A minibinder against an EthD domain-containing protein

A tyrosine sat at the heart of this site, on a target helix flanked by loop residues, an arginine and further helical surface. The target was an EthD domain-containing protein from leotiomyceta, and the binder was a helical chain of 73 residues. All structures and binding effects here were model predictions, not experimental findings.

Target sequence: MATERQLVCLTILSYRRAEISEQSYRDYMLNTHAPLVGKLLEKYGVLQWTMSHNTSMTRPMTDALHDEQFIYTADYHSVVQFVLPDIECFAKMQEDPFYVDNIKPDHERFADTEKSKFMVGYYTKLMEDGQFLWPVAG

Starting binder sequence: SALLYALTEEAEEATGRDIESNPAFRERHDAIAELEEAIDEAFKSGDIDLEEYLQLLIQLNQLQFDFVEEYRQ

Predicted structure:
Amino acid sequence: MATERQLVCLTILSYRRAEISEQSYRDYMLNTHAPLVGKLLEKYGVLQWTMSHNTSMTRPMTDALHDEQFIYTADYHSVVQFVLPDIECFAKMQEDPFYVDNIKPDHERFADTEKSKFMVGYYTKLMEDGQFLWPVAG
Amino acid sequence: SALLYALTEEAEEATGRDIESNPAFRERHDAIAELEEAIDEAFKSGDIDLEEYLQLLIQLNQLQFDFVEEYRQ
Repeated sequence: MATERQLVCLTILSYRRAEISEQSYRDYMLNTHAPLVGKLLEKYGVLQWTMSHNTSMTRPMTDALHDEQFIYTADYHSVVQFVLPDIECFAKMQEDPFYVDNIKPDHERFADTEKSKFMVGYYTKLMEDGQFLWPVAG
Repeated sequence: SALLYALTEEAEEATGRDIESNPAFRERHDAIAELEEAIDEAFKSGDIDLEEYLQLLIQLNQLQFDFVEEYRQ
């Protein structure tokens, strides 16, 4: 069997609503939004889900990267990624009544959705738990 | 609420129990739903702002987790 499936990664680049603190933004996303969505992501075959929050605590950490190639920083407040066997898994989830009625409206509680951007790329894991995963020529 | 139902469904799947049929569970479930409705009304009426609203929903989420956890074991 040709077992090499080309996974995709959906990346959503987002901003918090101006009316809320960065702490409420992150806390709500992790502790309320994520539990609301998690079982639906399982149902539609999402393989991995991660969030990275750009906060007042993490922004100064960029000072450790004083290199001419590391001058410009992005200003998104969060980066959310989903690893999928096929982008159609996510598209089908978006049609689910639970998504339409509950998940999509919940985004408006914390995110400035008009400013959000997204992209889809091929996903390759090259490092896991501190070990380099040597690519296999294919 | 959608969250409380999602948490309950997950707990029933994990344990194989019928948690929702327990009368004590249902009574507290209803009380939590009334609390969520009150929070929603306070936000819609302007009594609390969006930051306060999210903070209350986060606290309600912790209450819902703790509540459902009592019935896992």

The binder's third helix lay across target Tyr28, while its first helix met the stretch from target Pro35 to Lys39. Each design made swaps in the current lead, the best binder so far, and was judged against it.

A2L+L57Q was predicted to be strongly deleterious. Binder Ala2 had rested against target Phe98 and Asn102, and binder Leu57 against target Tyr28 and Arg109. The variant had no reliable placement, so crowding at position 2 and added polarity at 57 were both only possible explanations.

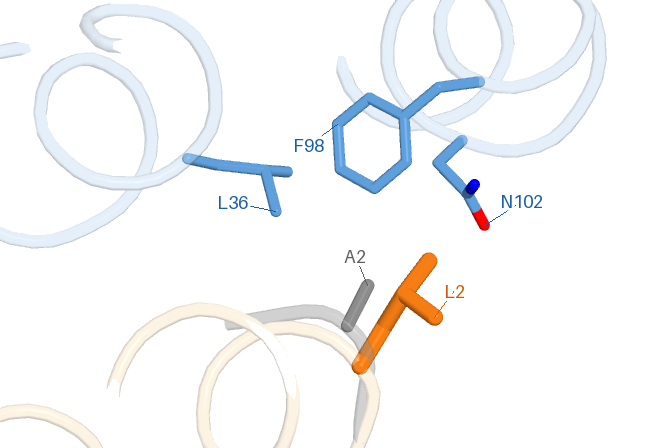
A2L near target Leu36, Phe98 and Asn102, with the old side chain gray, the new one orange and target residues blue. The close-ups each come from a single predicted structure, whose polar contacts are dashed; the description keeps to bonds found in a majority of the models.

For E13V+E51Y, the prediction was also strongly deleterious. Binder Glu13 had formed a salt bridge with target Lys39, and binder Glu51 had hydrogen-bonded to target Ser21, including its backbone, and Ser24. Neither replacement offered a carboxylate, and no convincing complex emerged.

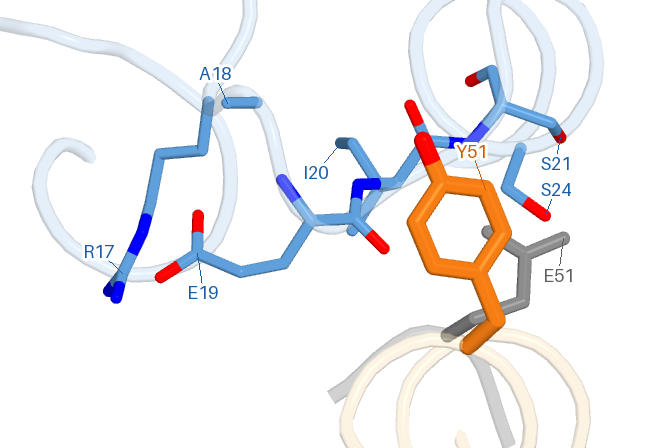
E51Y overlaid on the earlier pose, near target Ile20, Ser21 and Ser24.

L57K+I58M was predicted to be deleterious. Binder Met58 kept isoleucine's contacts with target Asp27 and Tyr28 and added Ser24. Binder Lys57, however, only grazed target Tyr28 and Thr32, and binder Leu54 lost target Phe110. A positive charge probably suited the spot beside target Arg109 poorly, although the methionine could have contributed.

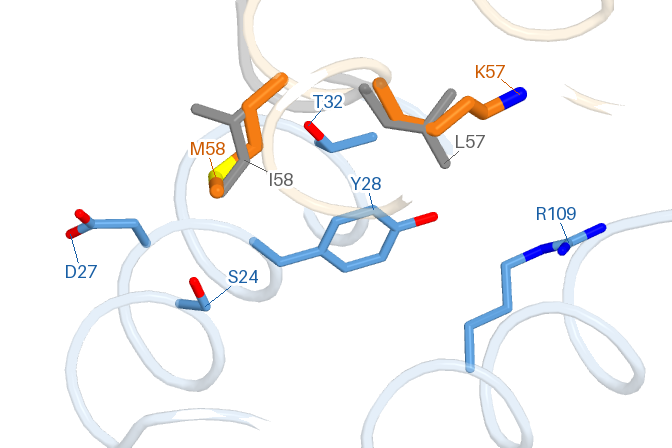
L57K+I58M among target Ser24, Asp27, Tyr28, Thr32 and Arg109.

L3A+Y53E came out as strongly deleterious in the prediction. Binder Leu3 had covered target Pro35 and Leu36, while binder Tyr53 had lain against target Arg109 and hydrogen-bonded to it. Both swaps removed nonpolar surface, which may explain why the binder found no settled position despite offering the arginine an opposite charge.

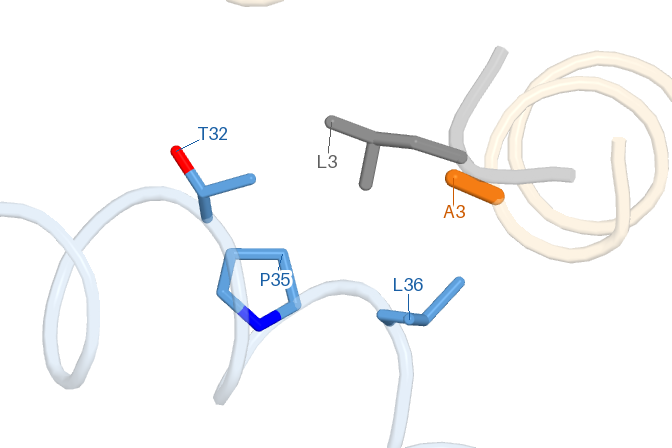
L3A overlaid on the earlier pose, near target Thr32, Pro35 and Leu36.

L7Y+I58V was predicted to be beneficial and became the current lead. Binder Leu7 had made no lasting contact, whereas Tyr7 reached target Pro35, and aromatic rings often stack well on proline. The smaller binder Val58 still met target Asp27 and Tyr28. The added contact was a plausible source of the gain, but neither swap was tested alone.

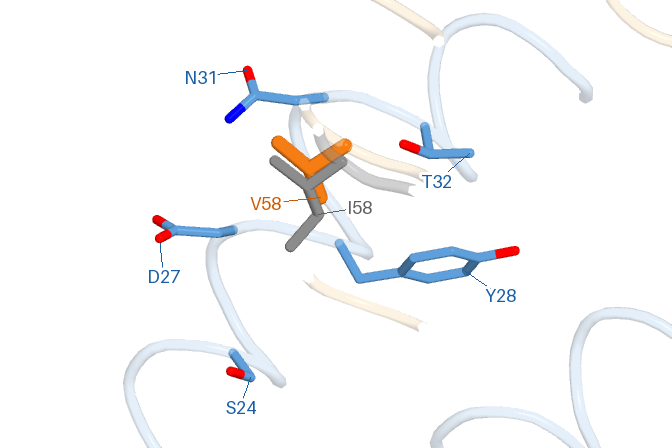
I58V beside target Asp27, Tyr28, Asn31 and Thr32.

With E51M+N61T, the predicted effect was strongly deleterious. Methionine could not reproduce binder Glu51's hydrogen bonds to the target serines, and threonine changed the reach of binder Asn61, which had bonded to the backbone of target Asn31. No dependable pose showed which mattered more.

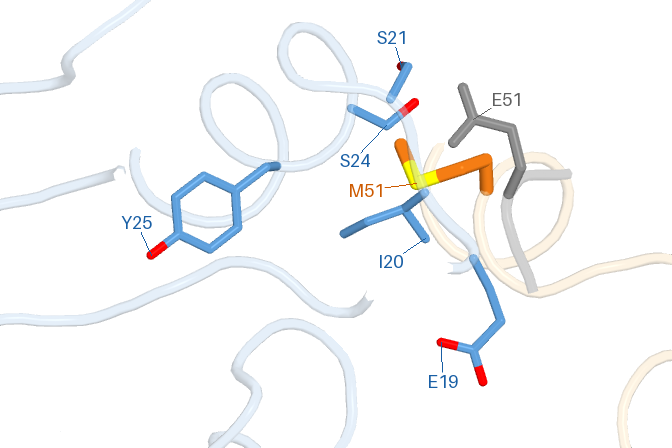
E51M overlaid on the earlier pose, near target Ile20, Ser21 and Ser24.

H29F+V58S was predicted to be deleterious. Binder position 29, in the second helix, made no stable target contact either way. Binder Val58 had sat against target Asp27 and Tyr28, but Ser58 merely brushed Tyr28 and Thr32, suggesting that serine was too small and polar to cover the ring.

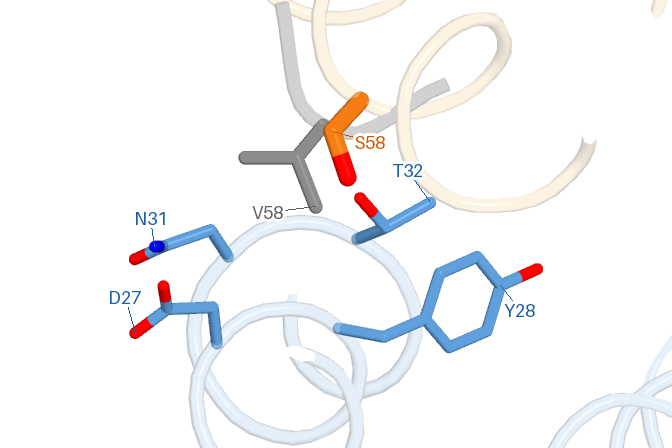
V58S near target Asp27, Tyr28 and Thr32.

A strongly deleterious prediction followed E51Y+Y53W, with no trustworthy binding arrangement. Binder Glu51 again gave up the carboxylate that had engaged the target serines. Tryptophan kept binder position 53 aromatic, but was bulkier and lacked the hydroxyl of the tyrosine that had bonded to target Arg109.

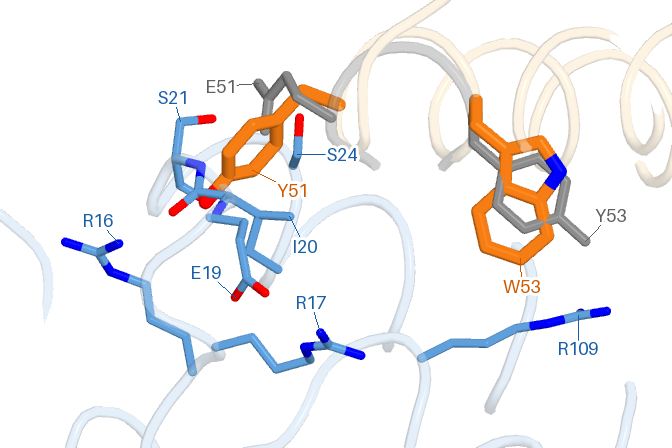
E51Y+Y53W overlaid on the earlier pose, near target Ser21, Ser24 and Arg109.

L3F+L54W was predicted to be strongly deleterious. Binder Leu54 had nestled among target Ile20, Tyr28, Arg109 and Phe110, and binder Leu3 against target Pro35 and Leu36. Larger rings may have overfilled these spaces, though the variant could not be placed well enough to tell.

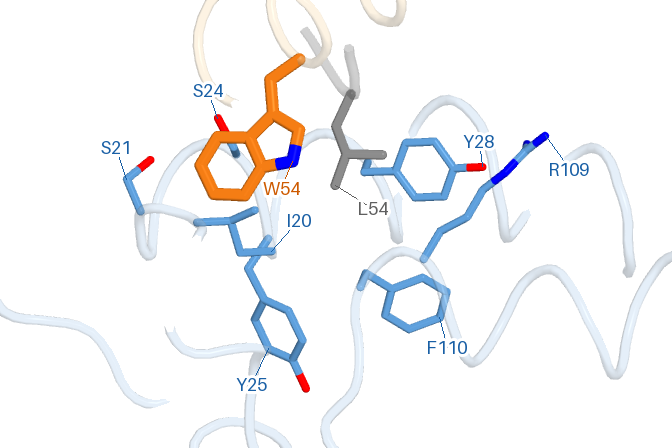
L54W overlaid on the earlier pose, among target Ile20, Tyr28, Arg109 and Phe110.

The prediction for A31E+N61S was beneficial, making this the current lead. Binder Ser61 kept asparagine's hydrogen bond to the backbone of target Asn31 and also touched and bonded to target Thr32, so a short hydroxyl side chain seemed to fit. Binder Glu13 regained its salt bridge with target Lys39, absent in the previous lead. Binder position 31 stayed off the interface, but an indirect contribution remained possible.

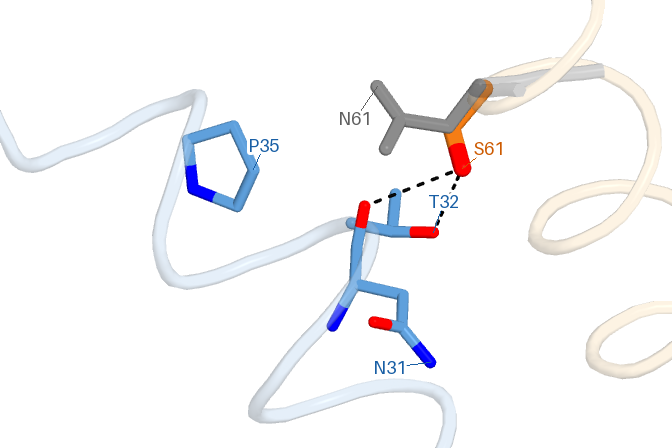
N61S beside target Asn31, Thr32 and Pro35.

A2L+E51L was predicted to be strongly deleterious and yielded no credible complex. One leucine enlarged binder Ala2 against target Phe98 and Asn102. The other replaced binder Glu51 with a side chain unable to hydrogen-bond to the target serines.

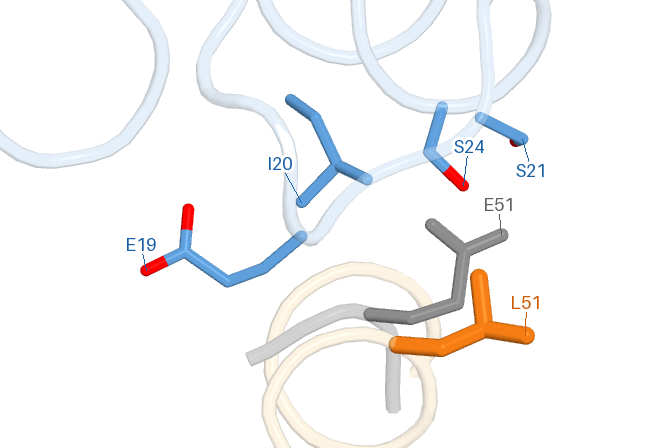
E51L overlaid on the earlier pose, near target Ile20, Ser21 and Ser24.

For E13S+S61Q, the predicted result was deleterious. Binder Ser13 lost the salt bridge to target Lys39. Binder Gln61 still touched target Asn31 and Thr32, but without serine's hydrogen bonds, perhaps because it was too long. Either loss could have accounted for the decline.

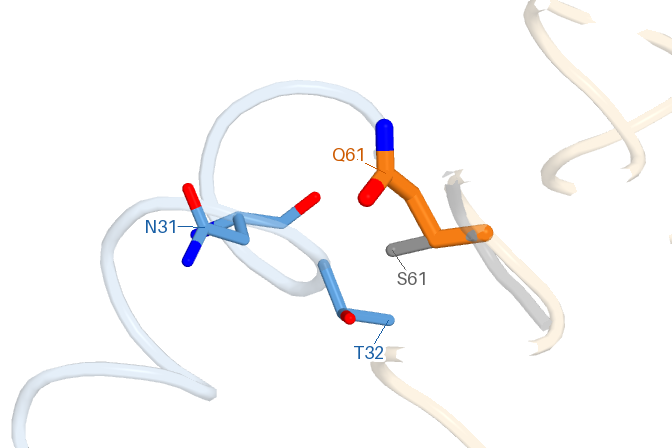
S61Q beside target Asn31 and Thr32.

E10A+E36D was predicted to be neutral, and the current lead stayed. Binder Glu10 had formed a salt bridge with target Lys39 in that lead, while Ala10 simply touched the lysine. Binder position 36 had no lasting target contact. The bridge appeared dispensable, perhaps because binder Glu13 remained available.

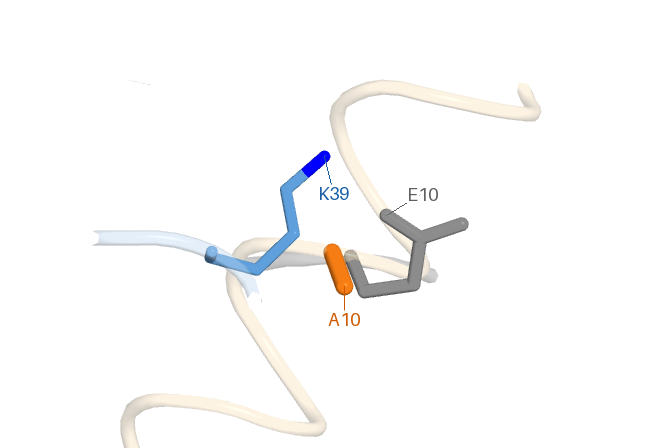
E10A beside target Lys39.

A2F+L54E registered as strongly deleterious in the prediction. It put a large ring where binder Ala2 had met target Phe98, and a charge where binder Leu54 had met target Ile20, Tyr28 and Phe110. Crowding or the cost of burying a carboxylate could explain the lack of a defined pose.

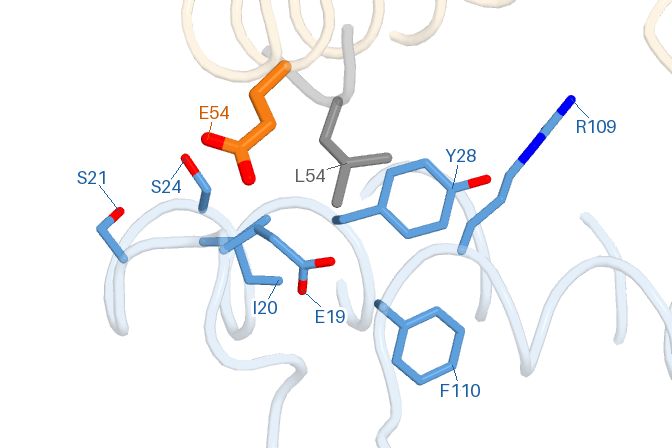
L54E overlaid on the earlier pose, among target Ile20, Tyr28, Arg109 and Phe110.

L3R+E51K was predicted to be strongly deleterious, leaving the binder's placement uncertain. Binder Leu3, by now touching target Thr32 as well as Pro35 and Leu36, became charged against a largely nonpolar patch. Lysine at binder position 51 could not accept the hydrogen bonds that glutamate had.

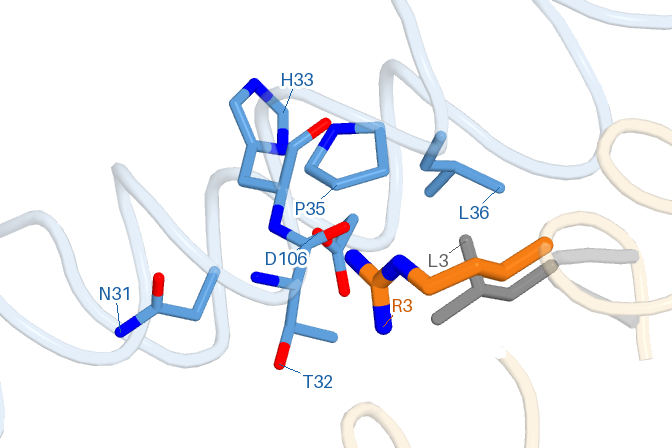
L3R overlaid on the earlier pose, near target Thr32, Pro35 and Leu36.

Q62F+Y71F was predicted to be beneficial and became the current lead. Binder Gln62 had made no persistent contact, but Phe62 lay against target Asn31, plausibly extending the covered surface. Binder position 71 remained off the interface, and its share of the gain was unresolved.

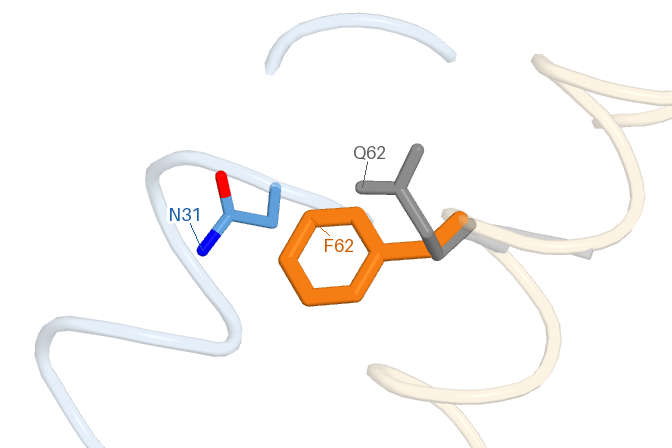
Q62F beside target Asn31.

That design was the best overall, carrying L7Y+I58V, A31E+N61S and Q62F+Y71F. It was predicted to be far better than the start, with a confidently modelled interface.

Final binder sequence: SALLYAYTEEAEEATGRDIESNPAFRERHDEIAELEEAIDEAFKSGDIDLEEYLQLLVQLSFLQFDFVEEFRQ

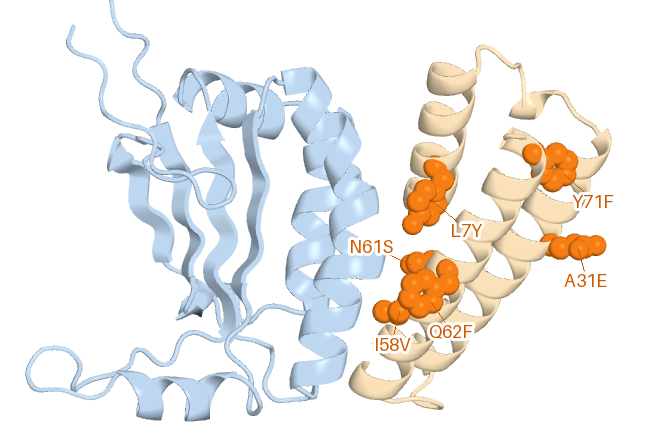
The final complex, with the target pale blue, the binder pale orange and side chains that differ from the start as orange spheres.

Because swaps came in pairs, preferences at single positions were inferences. The predictions favored a core of medium-sized nonpolar binder residues, Leu54, Leu57 and Val58, around target Tyr28, with binder Leu50 against the target loop at Arg17, Glu19 and Ile20. They also favored binder Leu3 on target Pro35 and Leu36, a small Ala2 against target Phe98, and aromatic binder residues at the edges: Tyr7 on target Pro35 and Phe62 on target Asn31.

Among polar contacts, the predictions favored binder Glu51 for target Ser21 and Ser24, Tyr53 for target Arg109, Ser61 for target Thr32, and Glu13 for target Lys39, while binder position 10 tolerated alanine. They argued against replacing Glu51 or Tyr53, enlarging binder position 2, changing the size or charge of Leu3 or Leu54, and putting polar side chains at binder positions 57 or 58.